# Redesigning a minibinder for D,D-heptose 1,7-bisphosphate phosphatase

The starting design is a minibinder of 67 residues, and modeling finds no reliable way to seat it on its target, D,D-heptose 1,7-bisphosphate phosphatase from a Gammaproteobacteria bacterium.

Target sequence: MYRLVLLDRDGVINHRPPPGPDGDPGNYIKTPAEWRPIAGGPEAVAALNARGCVVAVCTNQSAVGRGIMSAEDLAAVHRHMDAALRAAGARLDGVYVCPHRPEDACGCRKPRPGMLHAAMRDFGIAAQETCFVGDSQRDMDAALAAGCEPILVRTGYGAEAEPAARAAGVQRVYDDLAAAARELAG

Starting binder: MIILIFYFKGYYIIIEVDDNDKIKVKSNHKKIEKYVKSLFGDGYYENLGRVLSKISDEHLEKVVESQ

Backbone model:
Amino acid sequence: MYRLVLLDRDGVINHRPPPGPDGDPGNYIKTPAEWRPIAGGPEAVAALNARGCVVAVCTNQSAVGRGIMSAEDLAAVHRHMDAALRAAGARLDGVYVCPHRPEDACGCRKPRPGMLHAAMRDFGIAAQETCFVGDSQRDMDAALAAGCEPILVRTGYGAEAEPAARAAGVQRVYDDLAAAARELAG
Amino acid sequence: MIILIFYFKGYYIIIEVDDNDKIKVKSNHKKIEKYVKSLFGDGYYENLGRVLSKISDEHLEKVVESQ
């Protein structure tokens, strides 16, 4: 069905960090220990791999642009994520990061589609063969803007986002990444 | 600017692509960093799809083990 499956990181593969003040530091995953997989998430990625899907992450990480963490610090978090995925027999084919603050007005920060477009270009897979699995309205809007299938999971912010996402035309909603992957890999 | 992050065993590869398509490659392994830099010619992001086919586990294994 889809050859390219793009995933948000937080709220989809791993639990979101504890809430912080609105827009303030302290609500980021800054270290490997703060990254915790959602049950079934790594196995869901493995199932997508086994189906022959290209699987990549597209994630907003404004902590980098704010100077709270370096790209190397983020790579350490992602190395931990990769180890957890590989322990379940899974792999990611790419990790795309927007490091910008909202005020930077870049083209890559979701809800803008820049990271999704970059992944489609890099893997040579058209929007009609691409889906994006996310937990927020920003994710759904990025998928719609990129012309690929928006898929909402109820983990993270997804349950709260579901009414608005459906109103915007999102038809595929699942309890978690494992449920979404069962349908995509079936 | 978009950051691409790849992983191979305990190593990372960070590819930063600026708004002018200029590439900056970082890794915690010198041979991997040099190899990946060499894939971009004049340091510009033009054919990343072609380059991605050469950043596979198979290619990187050879870089770490034999070069």

All structures here are computed, so every effect on binding is a prediction and none is a measurement. Each mutant is made from and compared with the current lead, the best binder up to that point.

## 1. Binder positions 10 and 26

With serine in place of Gly10 in a loop and proline in place of Lys26 in the third strand, predicted affinity falls. Neither version has a dependable pose, so contacts cannot explain the loss, although proline generally suits strands poorly. The starting design remains the current lead.

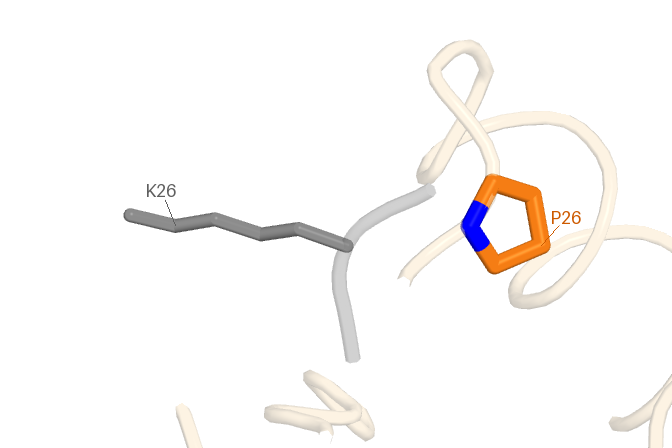
Proline in place of Lys26, with the old binder laid onto the new pose and no target residue near enough to draw; close-ups show old side chains in gray, new ones in orange and target residues in blue. The close-ups each come from a single predicted structure, whose polar contacts are dashed; the text counts only contacts that most of the models share.

## 2. Binder position 49

Lysine in place of Gly49, in the second helix, is predicted to boost binding. The binder now takes up a defined position, with Lys49 grazing the target's Asp122. So light a contact explains little, but replacing flexible glycine may steady the helix, and a positive charge suits an acidic neighbor. This mutant becomes the current lead.

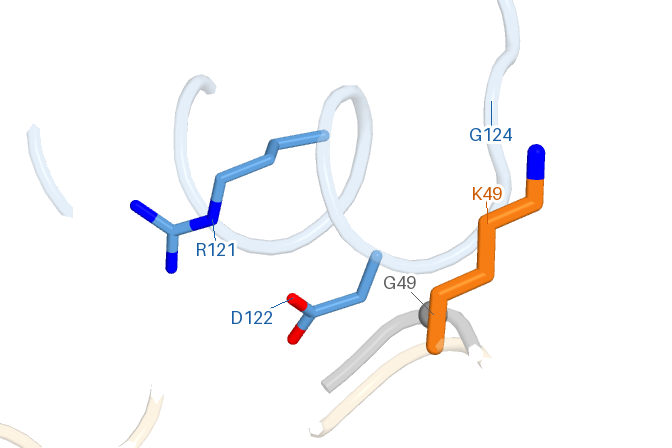
Lysine in place of Gly49, with target residues Arg121, Asp122 and Gly124.

## 3. Binder positions 14 and 45

Arginine in place of Ile14, together with phenylalanine in place of Tyr45, is predicted to be very damaging. In the current lead, Ile14 on the second strand rests against the target's helical Ala71, Glu72 and Ala75, while the loop residue Tyr45 hydrogen-bonds to its Asp122. The mutant has no reliable pose and is discarded. Either burying a charge or losing the tyrosine hydroxyl could be responsible.

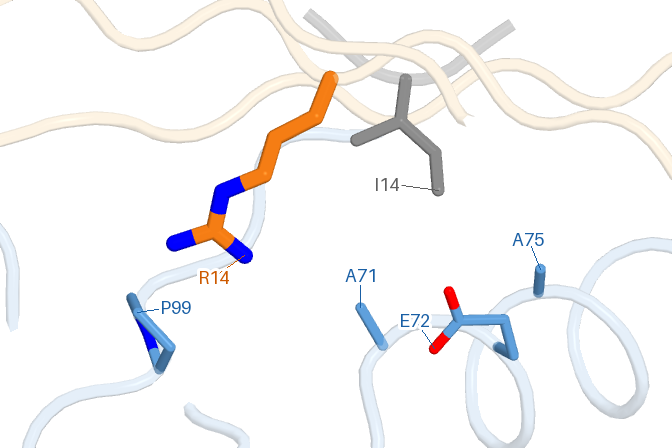
Arginine in place of Ile14, with target residues Ala71, Glu72, Ala75 and Pro99.

## 4. Binder position 7

With alanine in place of Tyr7, the design is predicted to bind more tightly. Tyrosine, on the first strand, lies against the target's His78, Arg79 and Asp82; alanine keeps only the last two contacts. A smaller side chain may let the strand settle more comfortably against this helix. Ala7 is carried forward.

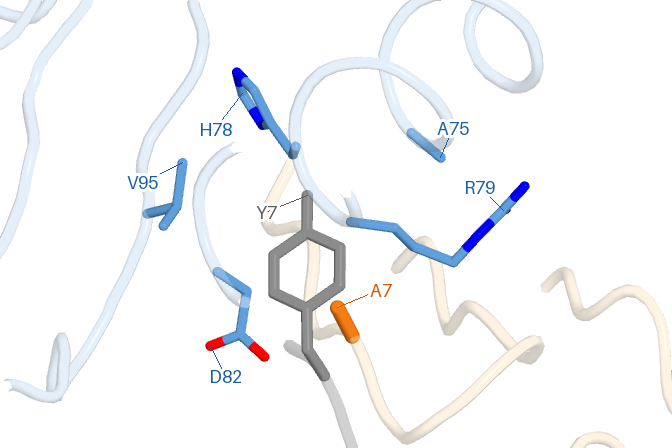
Alanine in place of Tyr7, with target residues Ala75, His78, Arg79, Asp82 and Val95.

## 5. Binder position 7

Glutamate in place of Ala7 is predicted to diminish binding sharply. The contacts with the target's Arg79 and Asp82 give way to an uncertain pose. Although glutamate could in principle pair with the arginine, it probably crowds the site and brings a like charge near Asp82. Alanine stays.

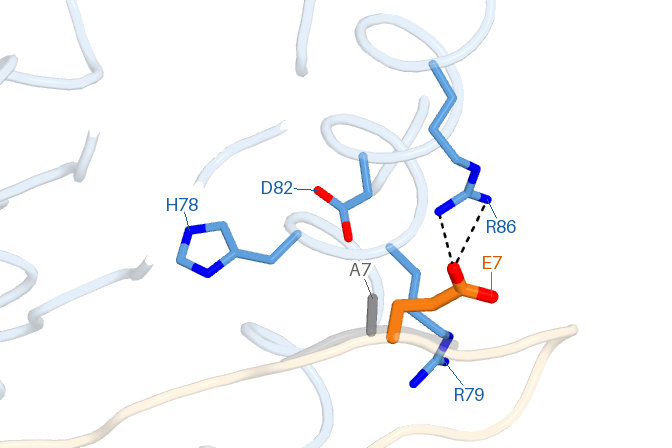
Glutamate in place of Ala7, with target residues His78, Arg79, Asp82 and Arg86.

## 6. Binder position 57

Valine in place of Asp57, in the third helix, is predicted to be tolerated, leaving affinity about the same. Aspartate forms a salt bridge with the target's Arg86, whereas valine makes no lasting contact. The bridge therefore seems to contribute little, as is common for ion pairs exposed to water. With nothing gained, Asp57 is retained.

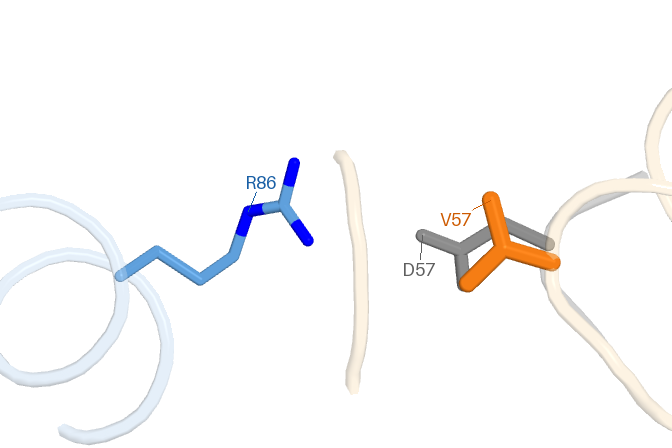
Valine in place of Asp57, with the target's Arg86.

## 7. Binder positions 2 and 4

The mutant with serine in place of Ile2 and tyrosine in place of Leu4 is predicted to bind more weakly. Ile2, on the first strand, nestles against the target's Tyr96, Cys108 and Met115, but serine only brushes its Val97. Tyr4 keeps leucine's contact with Tyr96, and the binder's Lys49 now leans on the target's Asp122. Lost hydrophobic packing or added bulk could account for the decline, and neither mutation is kept.

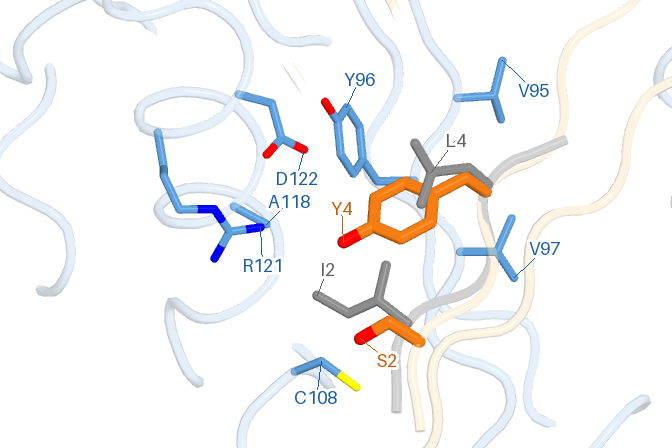
Serine in place of Ile2 and tyrosine in place of Leu4, with target residues including Tyr96, Val97, Cys108 and Asp122.

## 8. Binder position 2

Histidine in place of Ile2 leaves predicted affinity essentially unchanged. It still meets the target's Cys108 but gives up Tyr96 and Met115, which suggests that isoleucine's full set of contacts is dispensable. The current lead keeps Ile2.

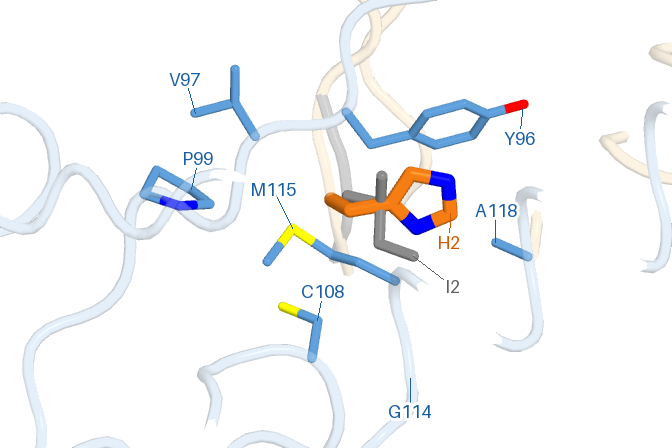
Histidine in place of Ile2, with target residues including Tyr96, Cys108 and Met115.

## 9. Binder positions 9 and 29

Predicted affinity rises with arginine in place of Lys9 and asparagine in place of His29. Both sit in loops. Arg9, like the lysine before it, only skims the target's Arg79, and neither residue at position 29 makes a persistent contact. The interface offers no explanation for the gain, but both mutations join the current lead.

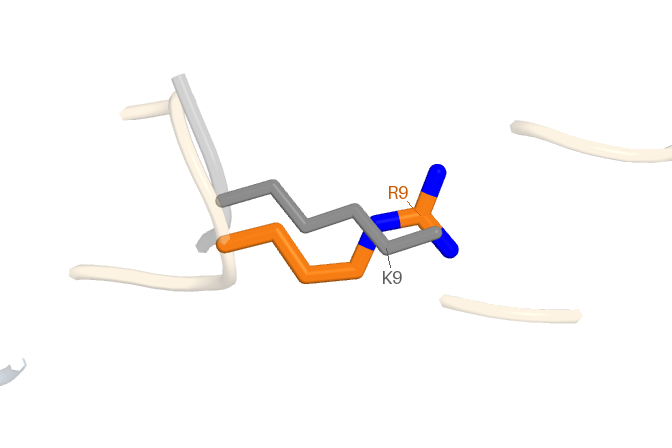
Arginine in place of Lys9, with no target residue near enough to draw.

## 10. Binder positions 3, 11 and 45

Lysine in place of Ile3, glutamine in place of Tyr11 and glutamate in place of Tyr45 are together predicted to diminish binding severely. In the current lead, Ile3 makes a backbone-to-backbone hydrogen bond with the target's strand residue Val97 and rests on its Pro99. Tyr11 just reaches the target's Arg79, and Tyr45 lies against its Arg121 while hydrogen-bonding to its Asp122.

The mutant cannot be placed with confidence and is dropped. A charge beside the paired strands and an acid facing Asp122 are both plausible causes.

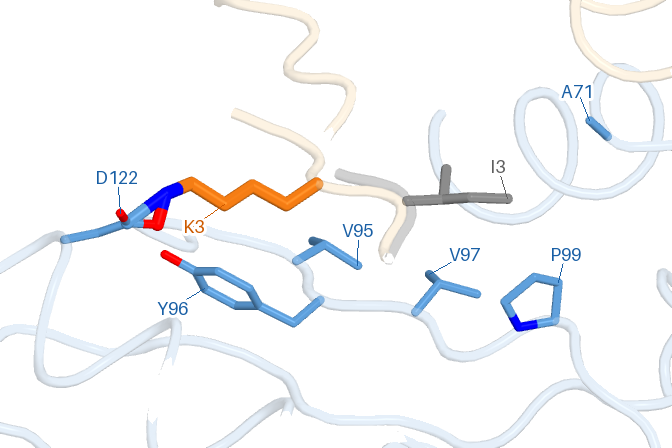
Lysine in place of Ile3, with target residues including Tyr96, Val97 and Pro99.

## 11. Binder positions 1, 10 and 26

With leucine in place of Met1, proline in place of Gly10 and arginine in place of Lys26, predicted affinity falls steeply. Leu1 settles on the target's His100, where methionine lightly touched Pro99, His100 and Cys108. Pro10 still grazes the target's Arg79, and Arg26 preserves the salt bridge to its Glu72.

Elsewhere, the binder's Ile2 loses the target's Met115, and Ala7 loses its Asp82. The first strand may have shifted, perhaps because proline strains the adjoining loop. All three mutations are set aside.

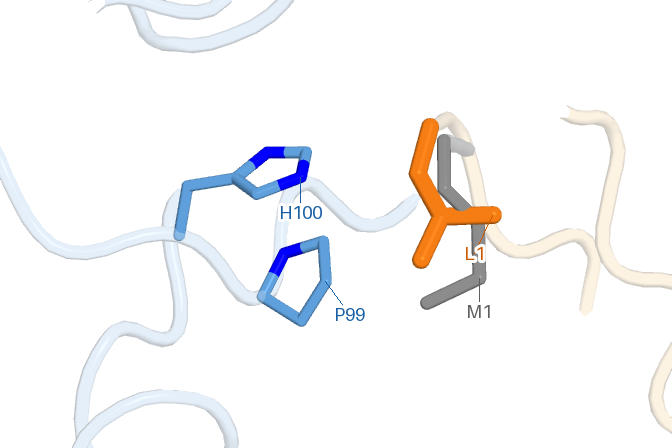
Leucine in place of Met1, with target residues Pro99 and His100.

## 12. Binder position 7

Leucine in place of Ala7 is predicted to be highly damaging. It keeps the contacts with the target's Arg79 and Asp82 and reaches His78, as tyrosine did. Since tyrosine, glutamate and leucine all fare worse than alanine, space here appears limited, and an extra contact may signal crowding. Ala7 remains.

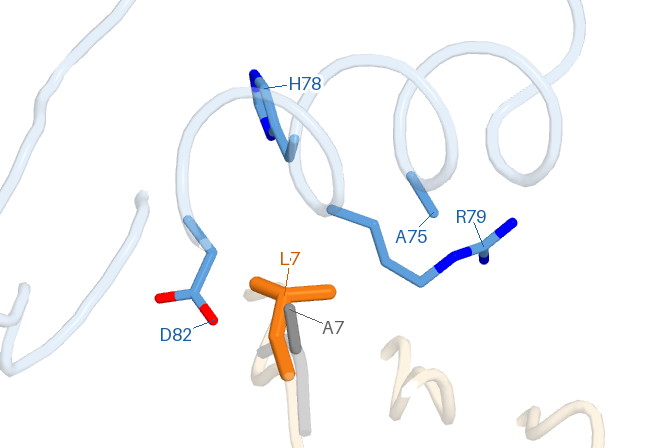
Leucine in place of Ala7, with target residues Ala75, His78, Arg79 and Asp82.

## 13. Binder positions 2 and 52

Given arginine in place of Ile2 and tyrosine in place of Leu52, the design is predicted to bind far more weakly. In the current lead, Ile2 meets the target's Cys108 and Met115, and Leu52 on the second helix meets its Phe123. Both replacements put larger, more polar groups against nonpolar surfaces, which may explain why no dependable pose remains. The mutant is discarded.

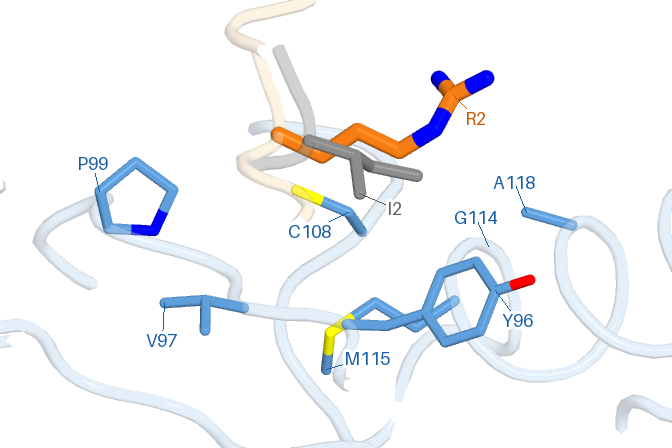
Arginine in place of Ile2, with target residues including Tyr96, Cys108 and Met115.

## 14. Binder positions 10 and 48

Aspartate in place of Gly10, combined with phenylalanine in place of Leu48, is predicted to be advantageous. Where glycine hardly reached the target's Arg79, Asp10 forms both a salt bridge and a backbone hydrogen bond with it. Phe48, on the second helix, lies against the target's Asp122 as leucine did. The new charge pair is an attractive explanation, though the larger ring may also help. Both mutations are carried forward.

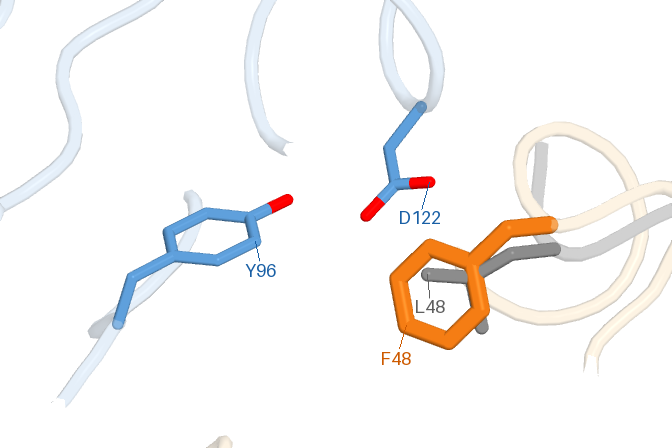
Phenylalanine in place of Leu48, with target residues Tyr96 and Asp122.

## 15. Binder position 4

Phenylalanine in place of Leu4 is predicted to diminish binding greatly. Both side chains contact the target's Tyr96, so the contacts alone do not explain the loss. A rigid ring may fit poorly here, which would also agree with the earlier mutant carrying Tyr4. The current lead is unchanged.

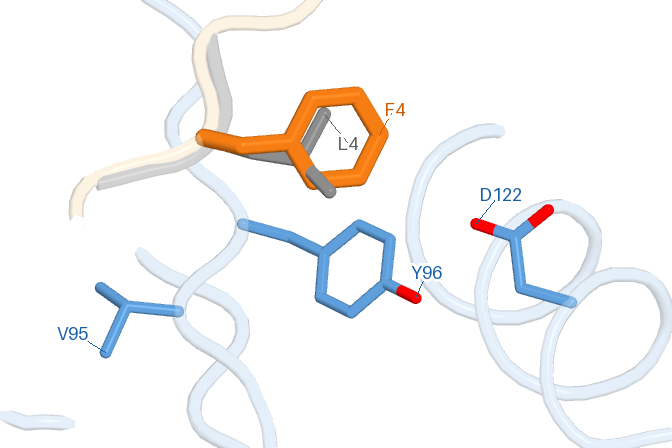
Phenylalanine in place of Leu4, with target residues Val95, Tyr96 and Asp122.

## 16. Binder positions 3 and 48

Predicted affinity falls a long way with arginine in place of Ile3 and tyrosine in place of Phe48. The pose becomes uncertain, leaving no assurance that position 3 still meets the target's Val97 and Pro99, or position 48 its Asp122. As with lysine earlier, a long, charged side chain at position 3 may disturb strand pairing, though neither was tested alone. Ile3 and Phe48 stay.

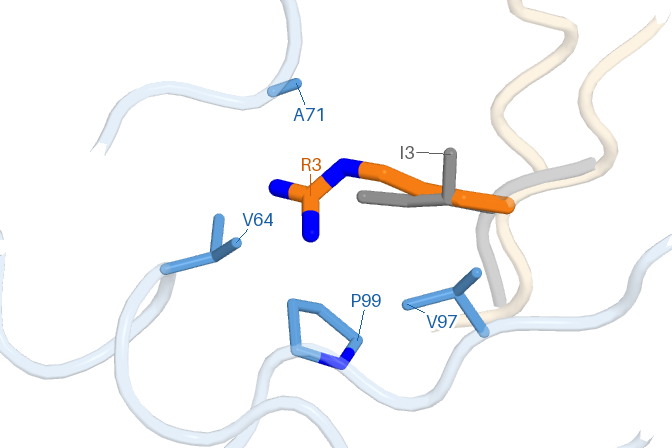
Arginine in place of Ile3, with the mutant laid onto the earlier design's pose beside target residues Val64, Ala71, Val97 and Pro99.

## 17. Binder positions 4, 9 and 41

Lysine in place of Leu4, lysine in place of Arg9 and proline in place of Gly41 are jointly predicted to boost binding. Lys4 keeps the contact with the target's Tyr96 and adds a salt bridge to its Asp122, while the binder's Lys49 gains a hydrogen bond to the backbone of the target's Phe123. Position 9 still only skims the target's Arg79, and loop position 41 has no lasting contact before or after.

Lysine's flexible stem and charged tip seem well matched to an aromatic ring beside an acid, although the gain cannot be assigned to one mutation. All three are kept.

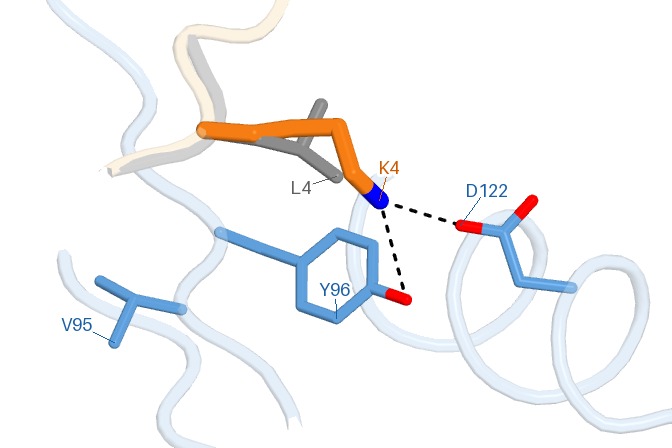
Lysine in place of Leu4, with target residues Val95, Tyr96 and Asp122.

## The final design

This last mutant is the best overall. It has a confidently modeled interface and is predicted to bind far more tightly than the starting design, from which it differs by Lys4, Ala7, Asp10, Asn29, Pro41, Phe48 and Lys49.

Final binder: MIIKIFAFKDYYIIIEVDDNDKIKVKSNNKKIEKYVKSLFPDGYYENFKRVLSKISDEHLEKVVESQ

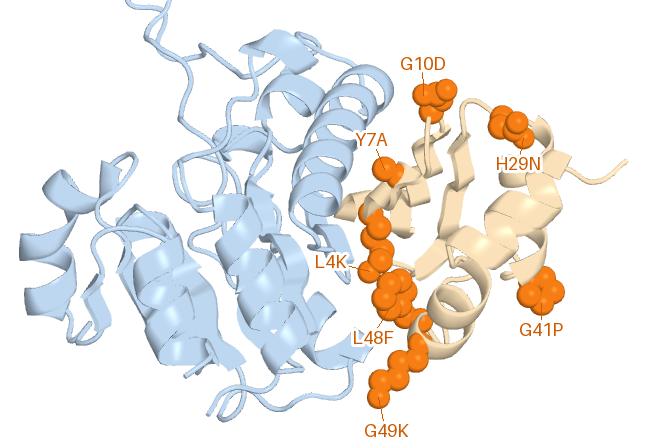
The final complex, with the target in pale blue, the binder in pale orange and side chains that differ from the start as orange spheres.

## What this target wants from a binder

The predictions favor a first strand that pairs with the target's backbone at Val97 and presents nonpolar side chains. The binder's Ile3 makes that pairing and covers the target's Pro99, while Ile2 meets its Tyr96, Cys108 and Met115, with histidine an acceptable substitute. At position 4, the best design uses lysine to reach both Tyr96 and Asp122 of the target.

Along the target helix spanning Ala71 to Asp82, the models favor hydrophobic packing from the binder's Ile5, Tyr12 and Ile14, and a small residue at position 7. Complementary charges complete this face: the binder's Asp10 pairs with the target's Arg79, and Lys26 with its Glu72. The bridge from Asp57 to the target's Arg86 appears optional.

Around the target's Asp122 and Phe123, the favored arrangement combines hydrogen bonds from the binder's Tyr45 and Lys49 with nonpolar packing from Phe48 and Leu52.

The clearest things to avoid, by prediction, are larger side chains at binder position 7 and phenylalanine at position 4. Arginine at 2 or 14, a positive charge at 3, proline at 10 or 26, and replacement of Tyr45 or Leu52 are also suspect, though each was seen only alongside other mutations.